# Editing an antibody Fv against a Paenibacillus EFTu/EF1A C-terminal domain protein

Target, a translation elongation factor EFTu/EF1A C-terminal domain-containing protein from Paenibacillus, or one domain of it: MLLLTASISYENVPFNISVKMRPSIDFGNGFSYSGIITPADKIEMFIMNKWYTVDINMFTVDEEVFGSISEMVKKGCIFKMKAGNNVVGRGRIIDFLFIQ

Starting antibody Fv: VH: QVQLVQSGAEVKKPGSSVKVSCKASGYSFLIFSINWVRQAPGQGLEWMGRIGLRRGKTDYNGKFKGRVTITADKSTSTAYMELSSLRSEDTAVYYCARYNPDTGGLHYWGQGTLVTVSS VL: DIVMTQTPLSLPVTPGEPASISCRSSKSLDDLKNYVGVYWYLQKPGQSPQLLIYQVSDRASGVPDRFSGSGSGTDFTLKISRVEAEDVGVYYCAQKLRYTITFGGGTKVEIK

Here is the predicted structure of the unmutated complex.
Amino acid sequence: MLLLTASISYENVPFNISVKMRPSIDFGNGFSYSGIITPADKIEMFIMNKWYTVDINMFTVDEEVFGSISEMVKKGCIFKMKAGNNVVGRGRIIDFLFIQ
Amino acid sequence: QVQLVQSGAEVKKPGSSVKVSCKASGYSFLIFSINWVRQAPGQGLEWMGRIGLRRGKTDYNGKFKGRVTITADKSTSTAYMELSSLRSEDTAVYYCARYNPDTGGLHYWGQGTLVTVSS
Amino acid sequence: DIVMTQTPLSLPVTPGEPASISCRSSKSLDDLKNYVGVYWYLQKPGQSPQLLIYQVSDRASGVPDRFSGSGSGTDFTLKISRVEAEDVGVYYCAQKLRYTITFGGGTKVEIK
């Protein structure tokens, strides 16, 4: 399980995004991974084009997957957020922890 | 298109071994893991173990540790499950299934391989 | 070791009626930053299992919205709001802890 602390912004969407929404996270390797987003502040919605500090639980990233993405999972690295094939935002890694 | 194609049905005697193959296609073989799940006639699903395809790391259900060996051949994109010291209770359909990092579940399954253990 | 206990074992249903399947774990499954590794699978007659629900309540791609999952702690439920003939088969809950998967005993759904 890969835990991220990140700064994220939803962009190019027609409405505010519920904190319960689970985007796919794309580190730029051609694959996407499910993440559970928990904002640092108590909010119900993400406002478009605003930056938020969040925790992201990348629960599908096991040892095999982490081994393939570890060079892209570093402090300061940028990732895309997707809904289906559409990029709906981006984020920047603040910190991470891989739990076996 | 992702496919997992398993070897054909086998009839075995008690005390022997069986090795079931699972050939994968339609995805990058090294990024994902293969799991093995069996189902005795009229019974439920039972997880046997898995192999990570990047490093060859295995994890087994403790019930089967010592009798089950899971391997992979990267050059042929094929995983194998070998069960030794067969008993009549090992009569089952054996499935391979791919870990899906999108959901964390087993999304793609082989067609199953019937192994019958009889004297 | 975690044990997943399903009830009922058999569930005869009339088409168009709702169905509900219960799954109980021997240990609480709530932890680790809102992740709960509970999954639901359907095995239709003569077929390999298929994933229906992951992470308690999320539908896998292509799964109709008449299927819904819920629960927390030790108690989890799969509901079918309106059973169709194609929904017959055996439903399995499963817990995933790290790499280990533990299946429930199954619930056979059949048309009466």
């Amino acid at each position: 399980m890969l835990l991220l602390t990140a700064s994220i912004s939803y962009e190019n969407v027609p409405f505010n995004i519920s904190v319960k929404m689970r985007p796919s996270i794309d580190f730029g390797n051609g694959f996407s991974y499910s993440g559970i987003i928990t904002p640092a502040d108590k909010i119900e919605m993400f406002i478009m084009n605003k930056w938020y500090t969040v925790d992201i639980n990348m629960f599908t990233v096991d040892e095999e997957v982490f081994g393939s993405i570890s060079e892209m999972v570093k402090k300061g690295c940028i990732f895309k957020m997707k809904a289906g094939n559409n990029v709906v935002g981006r984020g920047r890694i603040i910190d991470f922890l891989f739990i076996q | 298109q992702v496919q997992l194609v398993q070897s054909g049905a086998e009839v075995k005697k008690p005390g022997s071994s069986v090795k079931v193959s699972c050939k994968a296609s339609g995805y990058s073989f090294l990024i994902f893991s293969i799991n093995w799940v069996r189902q005795a006639p009229g019974q439920g699903l039972e997880w046997m173990g898995r192999i990570g395809l990047r490093r060859g790391k295995t994890d087994y259900n403790g019930k089967f540790k010592g009798r089950v060996t899971i391997t992979a051949d990267k050059s042929t994109s094929t995983a194998y499950m070998e069960l030794s010291s067969l008993r009549s209770e090992d009569t089952a359909v054996y499935y391979c299934a791919r870990y899906n990092p999108d959901t964390g579940g087993l999304h793609y399954w082989g067609q199953g391989t019937l192994v019958t253990v009889s004297s | 070791d975690i044990v997943m206990t399903q009830t009922p074992l058999s569930l005869p249903v009339t088409p168009g009626e709702p169905a509900s399947i219960s799954c109980r774990s021997s240990k609480s499954l709530d932890d680790l930053k809102n992740y709960v590794g509970v999954y639901w699978y359907l095995q239709k007659p003569g077929q390999s299992p298929q994933l229906l629900i992951y992470q308690v309540s999320d539908r896998a791609s292509g799964v109709p919205d008449r299927f819904s999952g819920s629960g927390s702690g030790t108690d989890f439920t799969l509901k079918i709001s309106r059973v169709e003939a194609e929904d017959v088969g055996v439903y399995y809950c499963a817990q995933k802890l790290r790499y280990t998967i533990t299946f429930g005993g199954g619930t056979k759904v059949e048309i009466k």

The site combines strands and loops. The heavy chain faces the target's acidic Asp62, Glu63 and Glu64 and a hydrophobic patch of Phe31, Tyr33 and Val65. The light chain covers target strand residues Met1, Leu3, Ile36, Thr38 and Asn57, along with loop residues Arg22 and Phe59.

Binder residues are labelled heavy or light and numbered sequentially along each chain, not by an antibody scheme. All structures and binding outcomes here come from a prediction model, and none is measured. Each trial is compared with the reference, the best design up to that point.

## Trial 1: heavy Pro101Leu

Heavy Pro101Leu comes out ahead of the starting design in the prediction and becomes the reference. In CDR-H3, proline rests against target Tyr33 and Val65, with a backbone hydrogen bond to Thr60. Leucine keeps these, reaches target Phe31 and adds a backbone-to-backbone hydrogen bond with Ser34. The gain plausibly reflects fuller coverage of the hydrophobic patch and a backbone NH, which proline lacks.

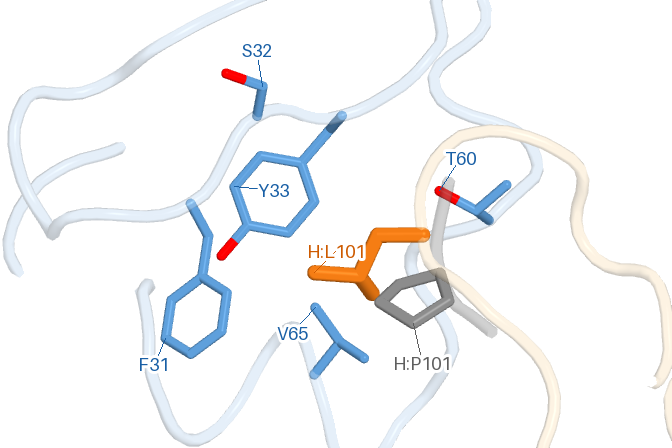
Heavy Pro101Leu, with the old side chain in gray, the new one in orange, and target Phe31, Tyr33, Thr60 and Val65 in blue. Each close-up shows one of several predicted models, with close polar atoms joined by dashes; the text goes by what most predictions agree on, which may be fewer bonds.

## Trial 2: heavy Ile31Val and heavy Leu53Val

Heavy Ile31Val with heavy Leu53Val comes out about level, and the reference stands. In CDR-H1, the shorter valine keeps target Val65 and Ser68 but loses target Phe31. In CDR-H2, heavy positions 53 and 54 lose their backbone hydrogen bonds to target Glu64. A new salt bridge from heavy Arg50 to that glutamate may compensate.

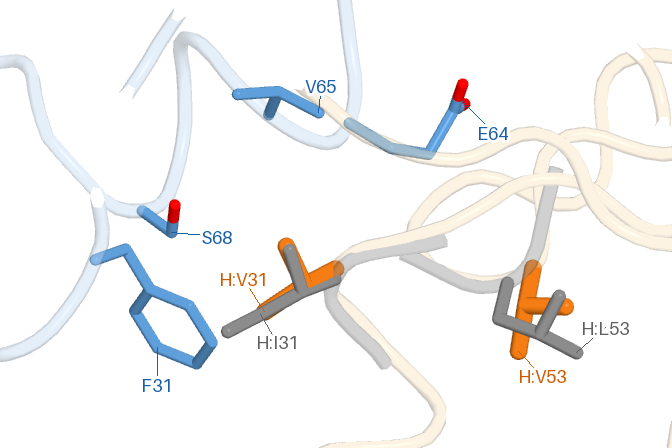
Heavy Ile31Val and Leu53Val with target Phe31, Glu64, Val65 and Ser68.

## Trial 3: heavy Ser33Ala and light Lys33Tyr

Pairing heavy Ser33Ala with light Lys33Tyr leaves the prediction essentially unchanged, so neither is kept. Alanine gives up serine's faint contact with target Asp62 and Glu64. In CDR-L1, tyrosine loses lysine's salt bridge to target Asp55, stays against Leu3 and Asn57, and gains Met1, Ile99 and a backbone hydrogen bond to Asn57. The edits' separate effects are unresolved here.

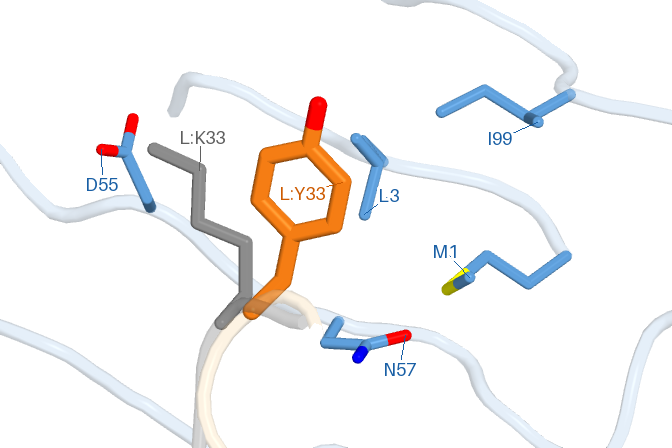
Light Lys33Tyr with target Met1, Leu3, Asp55, Asn57 and Ile99.

## Trial 4: heavy Thr103Leu

Heavy Thr103Leu falls far behind in the prediction and is dropped. This CDR-H3 threonine only grazes target Phe59 and Thr60, yet with leucine the antibody cannot be placed reliably on the target. There may be too little room for a larger side chain, though no dependable structure confirms this.

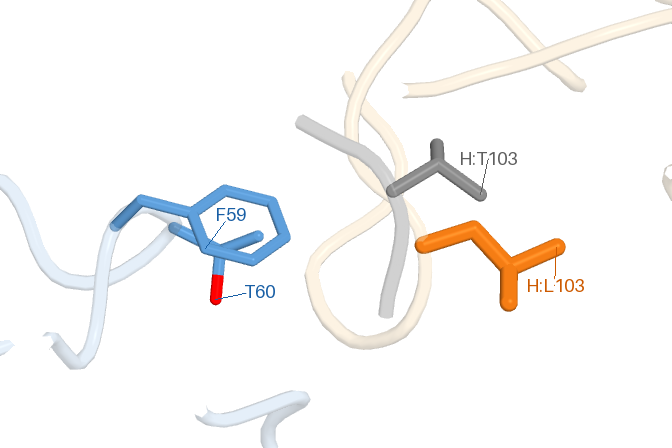
Heavy Thr103Leu with target Phe59 and Thr60.

## Trial 5: light Val38Leu

With light Val38Leu, the design moves ahead in the prediction, and the edit is carried forward. Neither residue at this CDR-L1 position makes lasting contact with the target, although light Asp31 replaces light Leu32 against target Met1. Leucine may reseat the loop from within, but the contacts do not explain the gain.

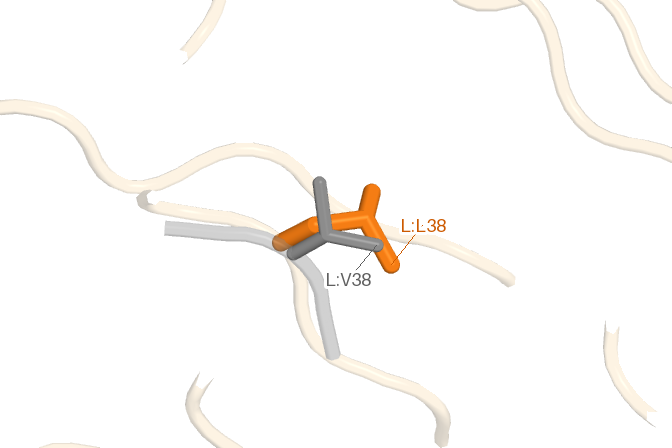
Light Val38Leu, with no target residue near enough to draw.

## Trial 6: heavy Ile31Leu

Heavy Ile31Leu roughly ties with the reference and is not kept. Isoleucine here lies against target Ser68, whereas leucine meets target Phe31, and heavy Phe32 loses touch with target Val65. The different branching appears to redistribute contact without net benefit.

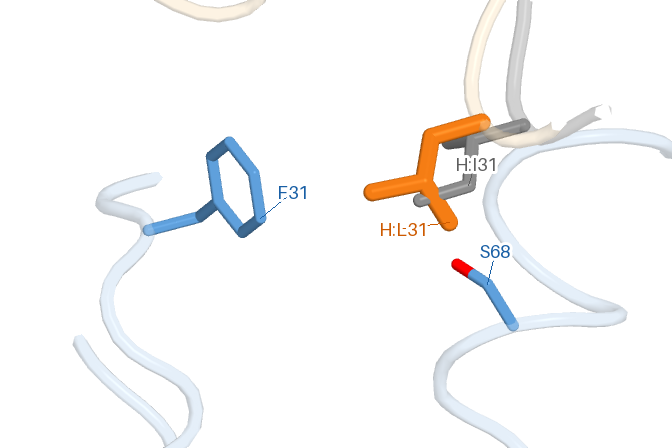
Heavy Ile31Leu with target Phe31 and Ser68.

## Trial 7: heavy Tyr99His

The prediction puts heavy Tyr99His ahead, making it the new reference. The CDR-H3 tyrosine hydrogen-bonds to target Asp62 and leans on Asp62 and Val65, while histidine only brushes these and Thr60. Heavy Lys57 gains a salt bridge to target Glu63, as heavy Phe32 and Arg54 lose packing against target Val65 and Glu64. A smaller ring may let the loops settle differently, but its own reduced contacts do not account for the result.

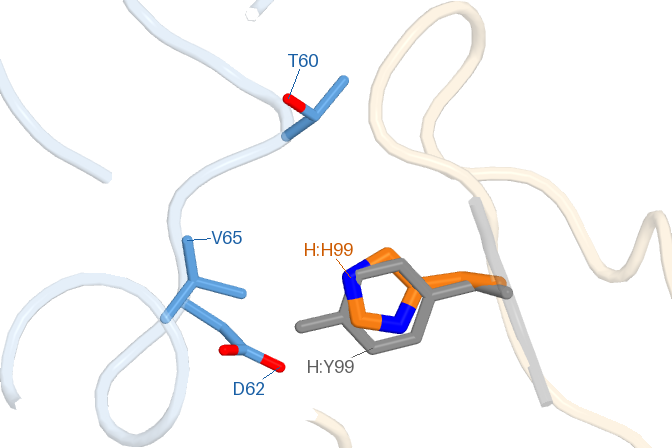
Heavy Tyr99His with target Thr60, Asp62 and Val65.

## Trial 8: heavy Ile31His and heavy Ser33Asn

Together, heavy Ile31His and heavy Ser33Asn finish about even with the reference, which stays. Histidine retains isoleucine's contact with target Phe31 and Ser68, adds Val65, and hydrogen-bonds to target Tyr33 and Ser68. Asparagine turns a glancing contact with target Asp62 into a hydrogen bond. The cost of burying polar groups, or heavy Leu101 parting from target Val65, may cancel these additions.

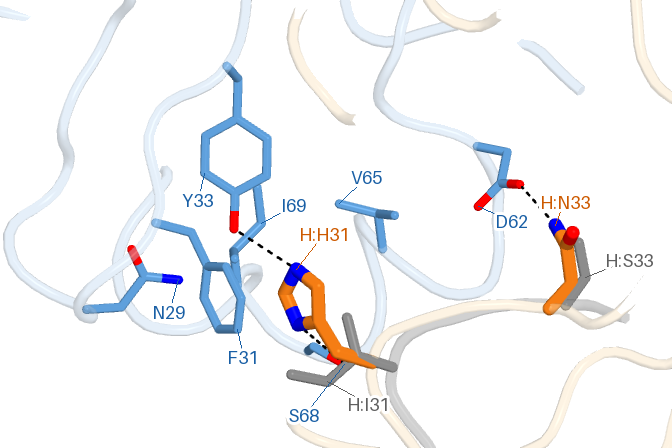
Heavy Ile31His and Ser33Asn with target Phe31, Tyr33, Asp62, Val65 and Ser68.

## Trial 9: heavy Ile31Phe and heavy Asp102Glu

Heavy Ile31Phe with heavy Asp102Glu comes out ahead in the prediction, and both enter the reference. Phenylalanine keeps target Ser68, loses target Phe31 and forms a backbone-to-backbone hydrogen bond with Val65. The CDR-H3 glutamate preserves aspartate's backbone hydrogen bond to target Ser34.

Nearby, heavy Phe32 regains target Val65, and target Glu64 gains a salt bridge from heavy Arg50 and packing from heavy Arg54. Backbone-mediated hydrogen bonds between CDR-H2 and target Glu64 and Gly67 disappear. This rearrangement may underlie the gain, but neither edit can be credited alone.

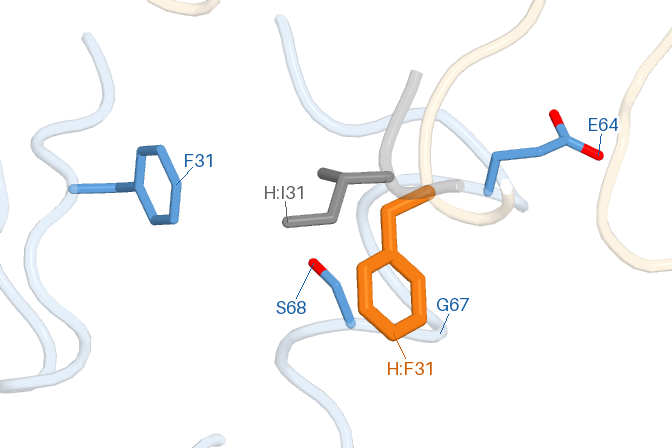
Heavy Ile31Phe with target Phe31, Glu64, Gly67 and Ser68.

## Trial 10: heavy Thr103Ser

Heavy Thr103Ser makes little difference to the prediction, and threonine stays. Both residues skim target Phe59 and Thr60. The methyl group seems dispensable, and the contrast with leucine suggests that this position suits a small, polar side chain.

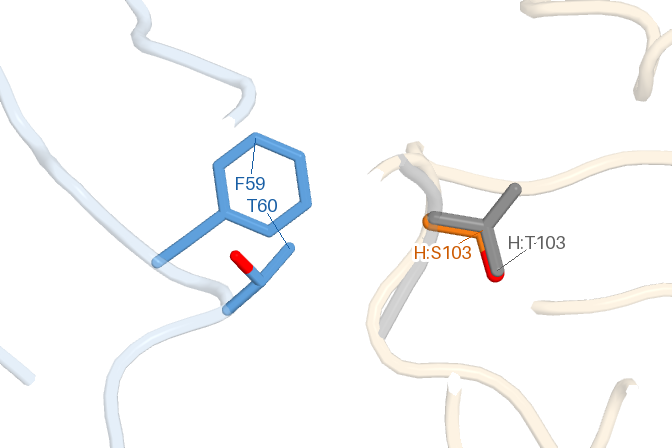
Heavy Thr103Ser with target Phe59 and Thr60.

## Trial 11: light Leu97Glu

Light Leu97Glu comes out behind in the prediction and is discarded. Neither residue at this CDR-L3 position steadily touches the target, so the charge probably acts indirectly, perhaps by disturbing the antibody's own packing. Among other shifts, heavy His99 loses the hydrogen bond it makes in the reference to the target Thr60 backbone, while light Tyr99 gains contact with target Asp62.

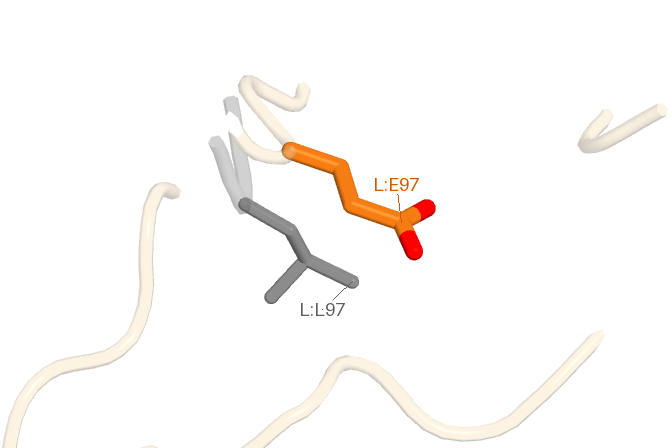
Light Leu97Glu, with no target residue within drawing range.

## Trial 12: light Lys33Tyr

On its own, light Lys33Tyr lands behind the reference in the prediction, so lysine remains. Tyrosine keeps target Leu3 and Asn57, adding Ile99 and a backbone hydrogen bond to Asn57, but forfeits both packing and the salt bridge with Asp55. That loss is a plausible cost. The bridge also disappears in trial 3 without a net penalty, however, so its value may depend on the rest of the design.

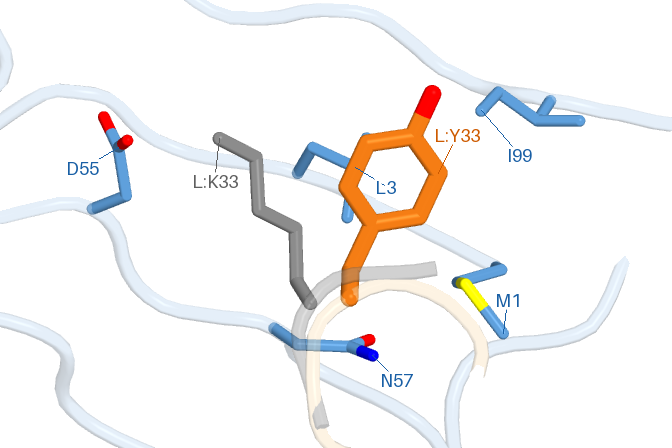
Light Lys33Tyr beside target Met1, Leu3, Asp55, Asn57 and Ile99.

## Trial 13: light Tyr54Glu

Light Tyr54Glu puts the design far behind in the prediction and is rejected. This framework tyrosine lies against target Phe59, and with glutamate no trustworthy arrangement of the complex emerges. A carboxylate is presumably a poor substitute for a ring beside phenylalanine, even with target Arg22 nearby.

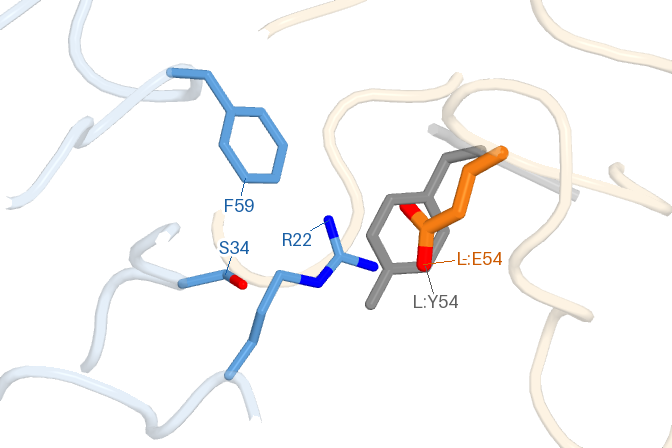
Light Tyr54Glu with target Arg22, Ser34 and Phe59.

## Trial 14: heavy Lys57Arg

Heavy Lys57Arg is on a par with the reference and is not adopted. The CDR-H2 lysine has no stable target partner in this reference, while arginine hydrogen-bonds to target Gln100. A bond to the last residue of the chain, which is probably mobile, may be worth little.

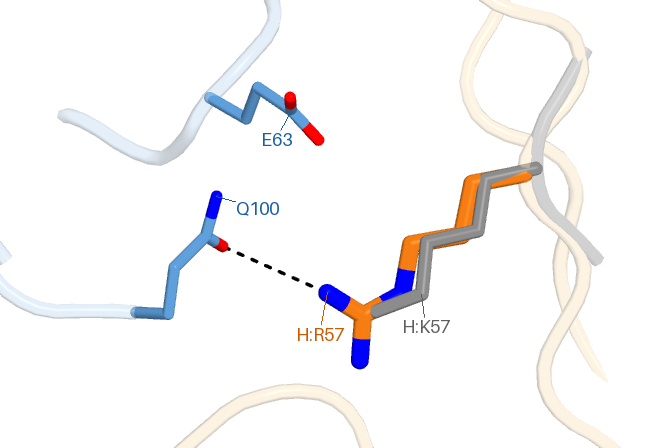
Heavy Lys57Arg with target Glu63 and Gln100.

## Trial 15: heavy Phe31Tyr

The prediction hardly separates heavy Phe31Tyr from the reference, and phenylalanine is retained. Both residues sit against target Ser68 and share the same backbone hydrogen bond with target Val65. The added hydroxyl finds no partner on the target, which fits the neutral outcome.

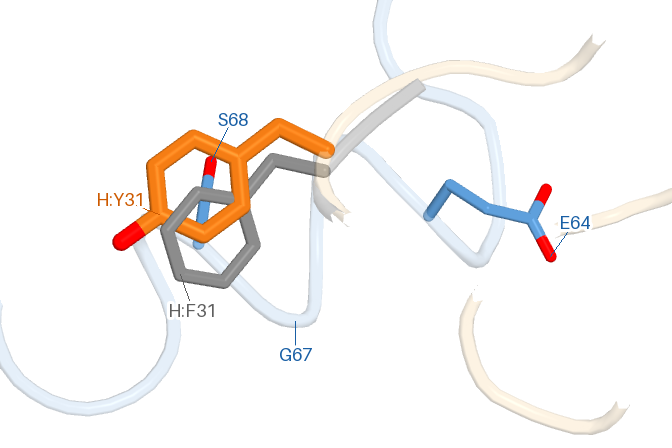
Heavy Phe31Tyr with target Glu64, Gly67 and Ser68.

## Trial 16: light Lys33Tyr and light Asn34Gly

Combining light Lys33Tyr with light Asn34Gly leaves the design behind in the prediction, and neither is kept. Tyrosine again gives up target Asp55, this time gaining Met1 and the backbone bond to Asn57. Glycine loses asparagine's hydrogen bond to target Thr38 and only grazes Ile36. Since the tyrosine alone already trails, the glycine's own effect is uncertain.

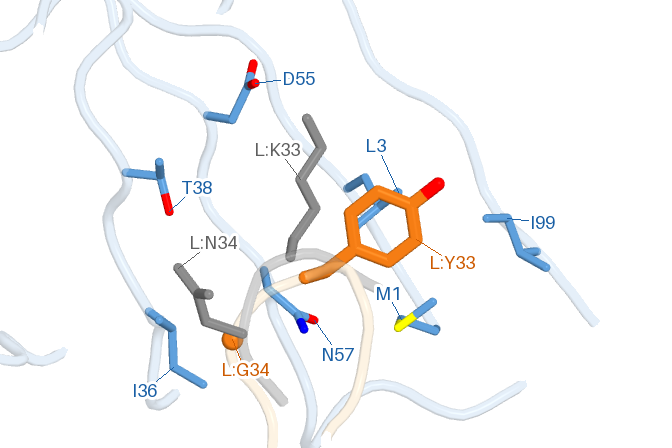
Light Lys33Tyr and Asn34Gly with target Met1, Leu3, Ile36, Thr38, Asp55 and Asn57.

## Trial 17: heavy Ser33Lys

Heavy Ser33Lys comes out far behind in the prediction, and serine stays. Where serine lightly touches target Asp62 and Glu64, lysine forms salt bridges with Asp62 and Glu63 and presses against Glu64. However, heavy Arg50 loses its bridge to target Glu64, and heavy Phe31 and Phe32 lose their hold on target Val65. The long, charged side chain seems to displace interactions worth more than those it creates.

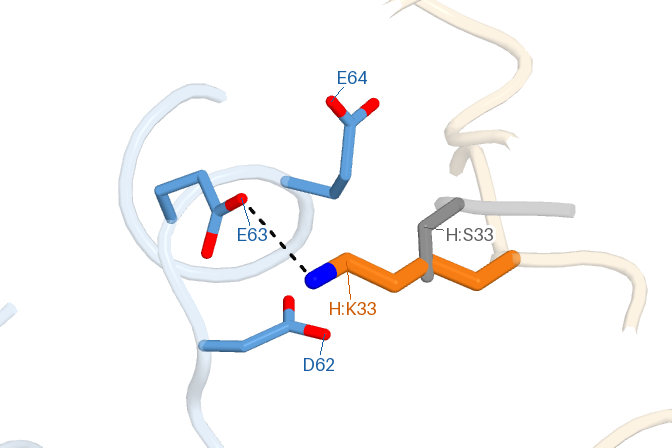
Heavy Ser33Lys with target Asp62, Glu63 and Glu64.

## Trial 18: heavy Lys57Gln

Heavy Lys57Gln ends about level, leaving the reference unchanged. Glutamine makes marginal contact with target Glu63 where lysine has no steady partner, and light Tyr99 picks up target Asp62 and a hydrogen bond to the Glu63 backbone. With lysine, arginine and glutamine faring alike, positive charge appears unnecessary here.

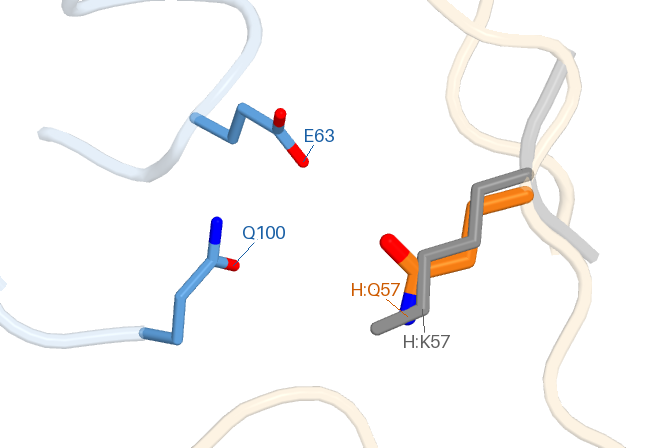
Heavy Lys57Gln with target Glu63 and Gln100.

## Final design

The best design is the reference from trial 9, which comes out far ahead of the start in the prediction and has a confidently modelled interface. It carries heavy Ile31Phe, Tyr99His, Pro101Leu and Asp102Glu, plus light Val38Leu.

Final sequence: VH: QVQLVQSGAEVKKPGSSVKVSCKASGYSFLFFSINWVRQAPGQGLEWMGRIGLRRGKTDYNGKFKGRVTITADKSTSTAYMELSSLRSEDTAVYYCARHNLETGGLHYWGQGTLVTVSS VL: DIVMTQTPLSLPVTPGEPASISCRSSKSLDDLKNYVGLYWYLQKPGQSPQLLIYQVSDRASGVPDRFSGSGSGTDFTLKISRVEAEDVGVYYCAQKLRYTITFGGGTKVEIK

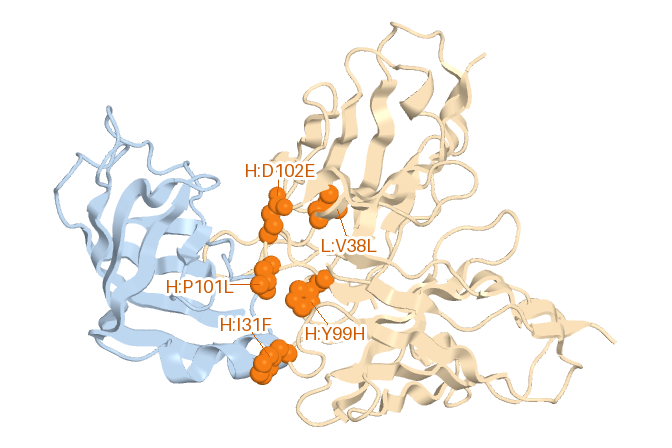
The final complex, with the target in pale blue, the binder in pale orange and side chains that differ from the start as orange spheres.

## What the predictions favor

On the heavy chain, the predictions favor a hydrophobic residue with a free backbone NH at position 101, where leucine covers target Phe31, Tyr33 and Val65 and its backbone pairs with Ser34. Histidine is preferred to tyrosine at heavy 99. Heavy Arg50, Arg54 and Arg55 meet target Glu63 and Glu64, although these arginines are never edited. Heavy 31 accepts phenylalanine or tyrosine, with any advantage inseparable from heavy Glu102, and heavy 57 tolerates several long polar residues.

On the light chain, they favor aromatic Tyr54 against target Phe59 and, in the final setting, light Lys33 opposite target Asp55, with light Asn34 bonding to target Thr38. Leucine is preferred at light 38 and 97, despite having no steady target contact.

The edits to avoid are a bulky hydrophobe at heavy 103, glutamate at light 54 or 97, tyrosine at light 33, and lysine at heavy 33, where smaller residues appear tolerated. Extra hydrogen bonds and salt bridges do not by themselves improve predicted binding, particularly when they come at the expense of existing contacts around target Glu64 and Val65.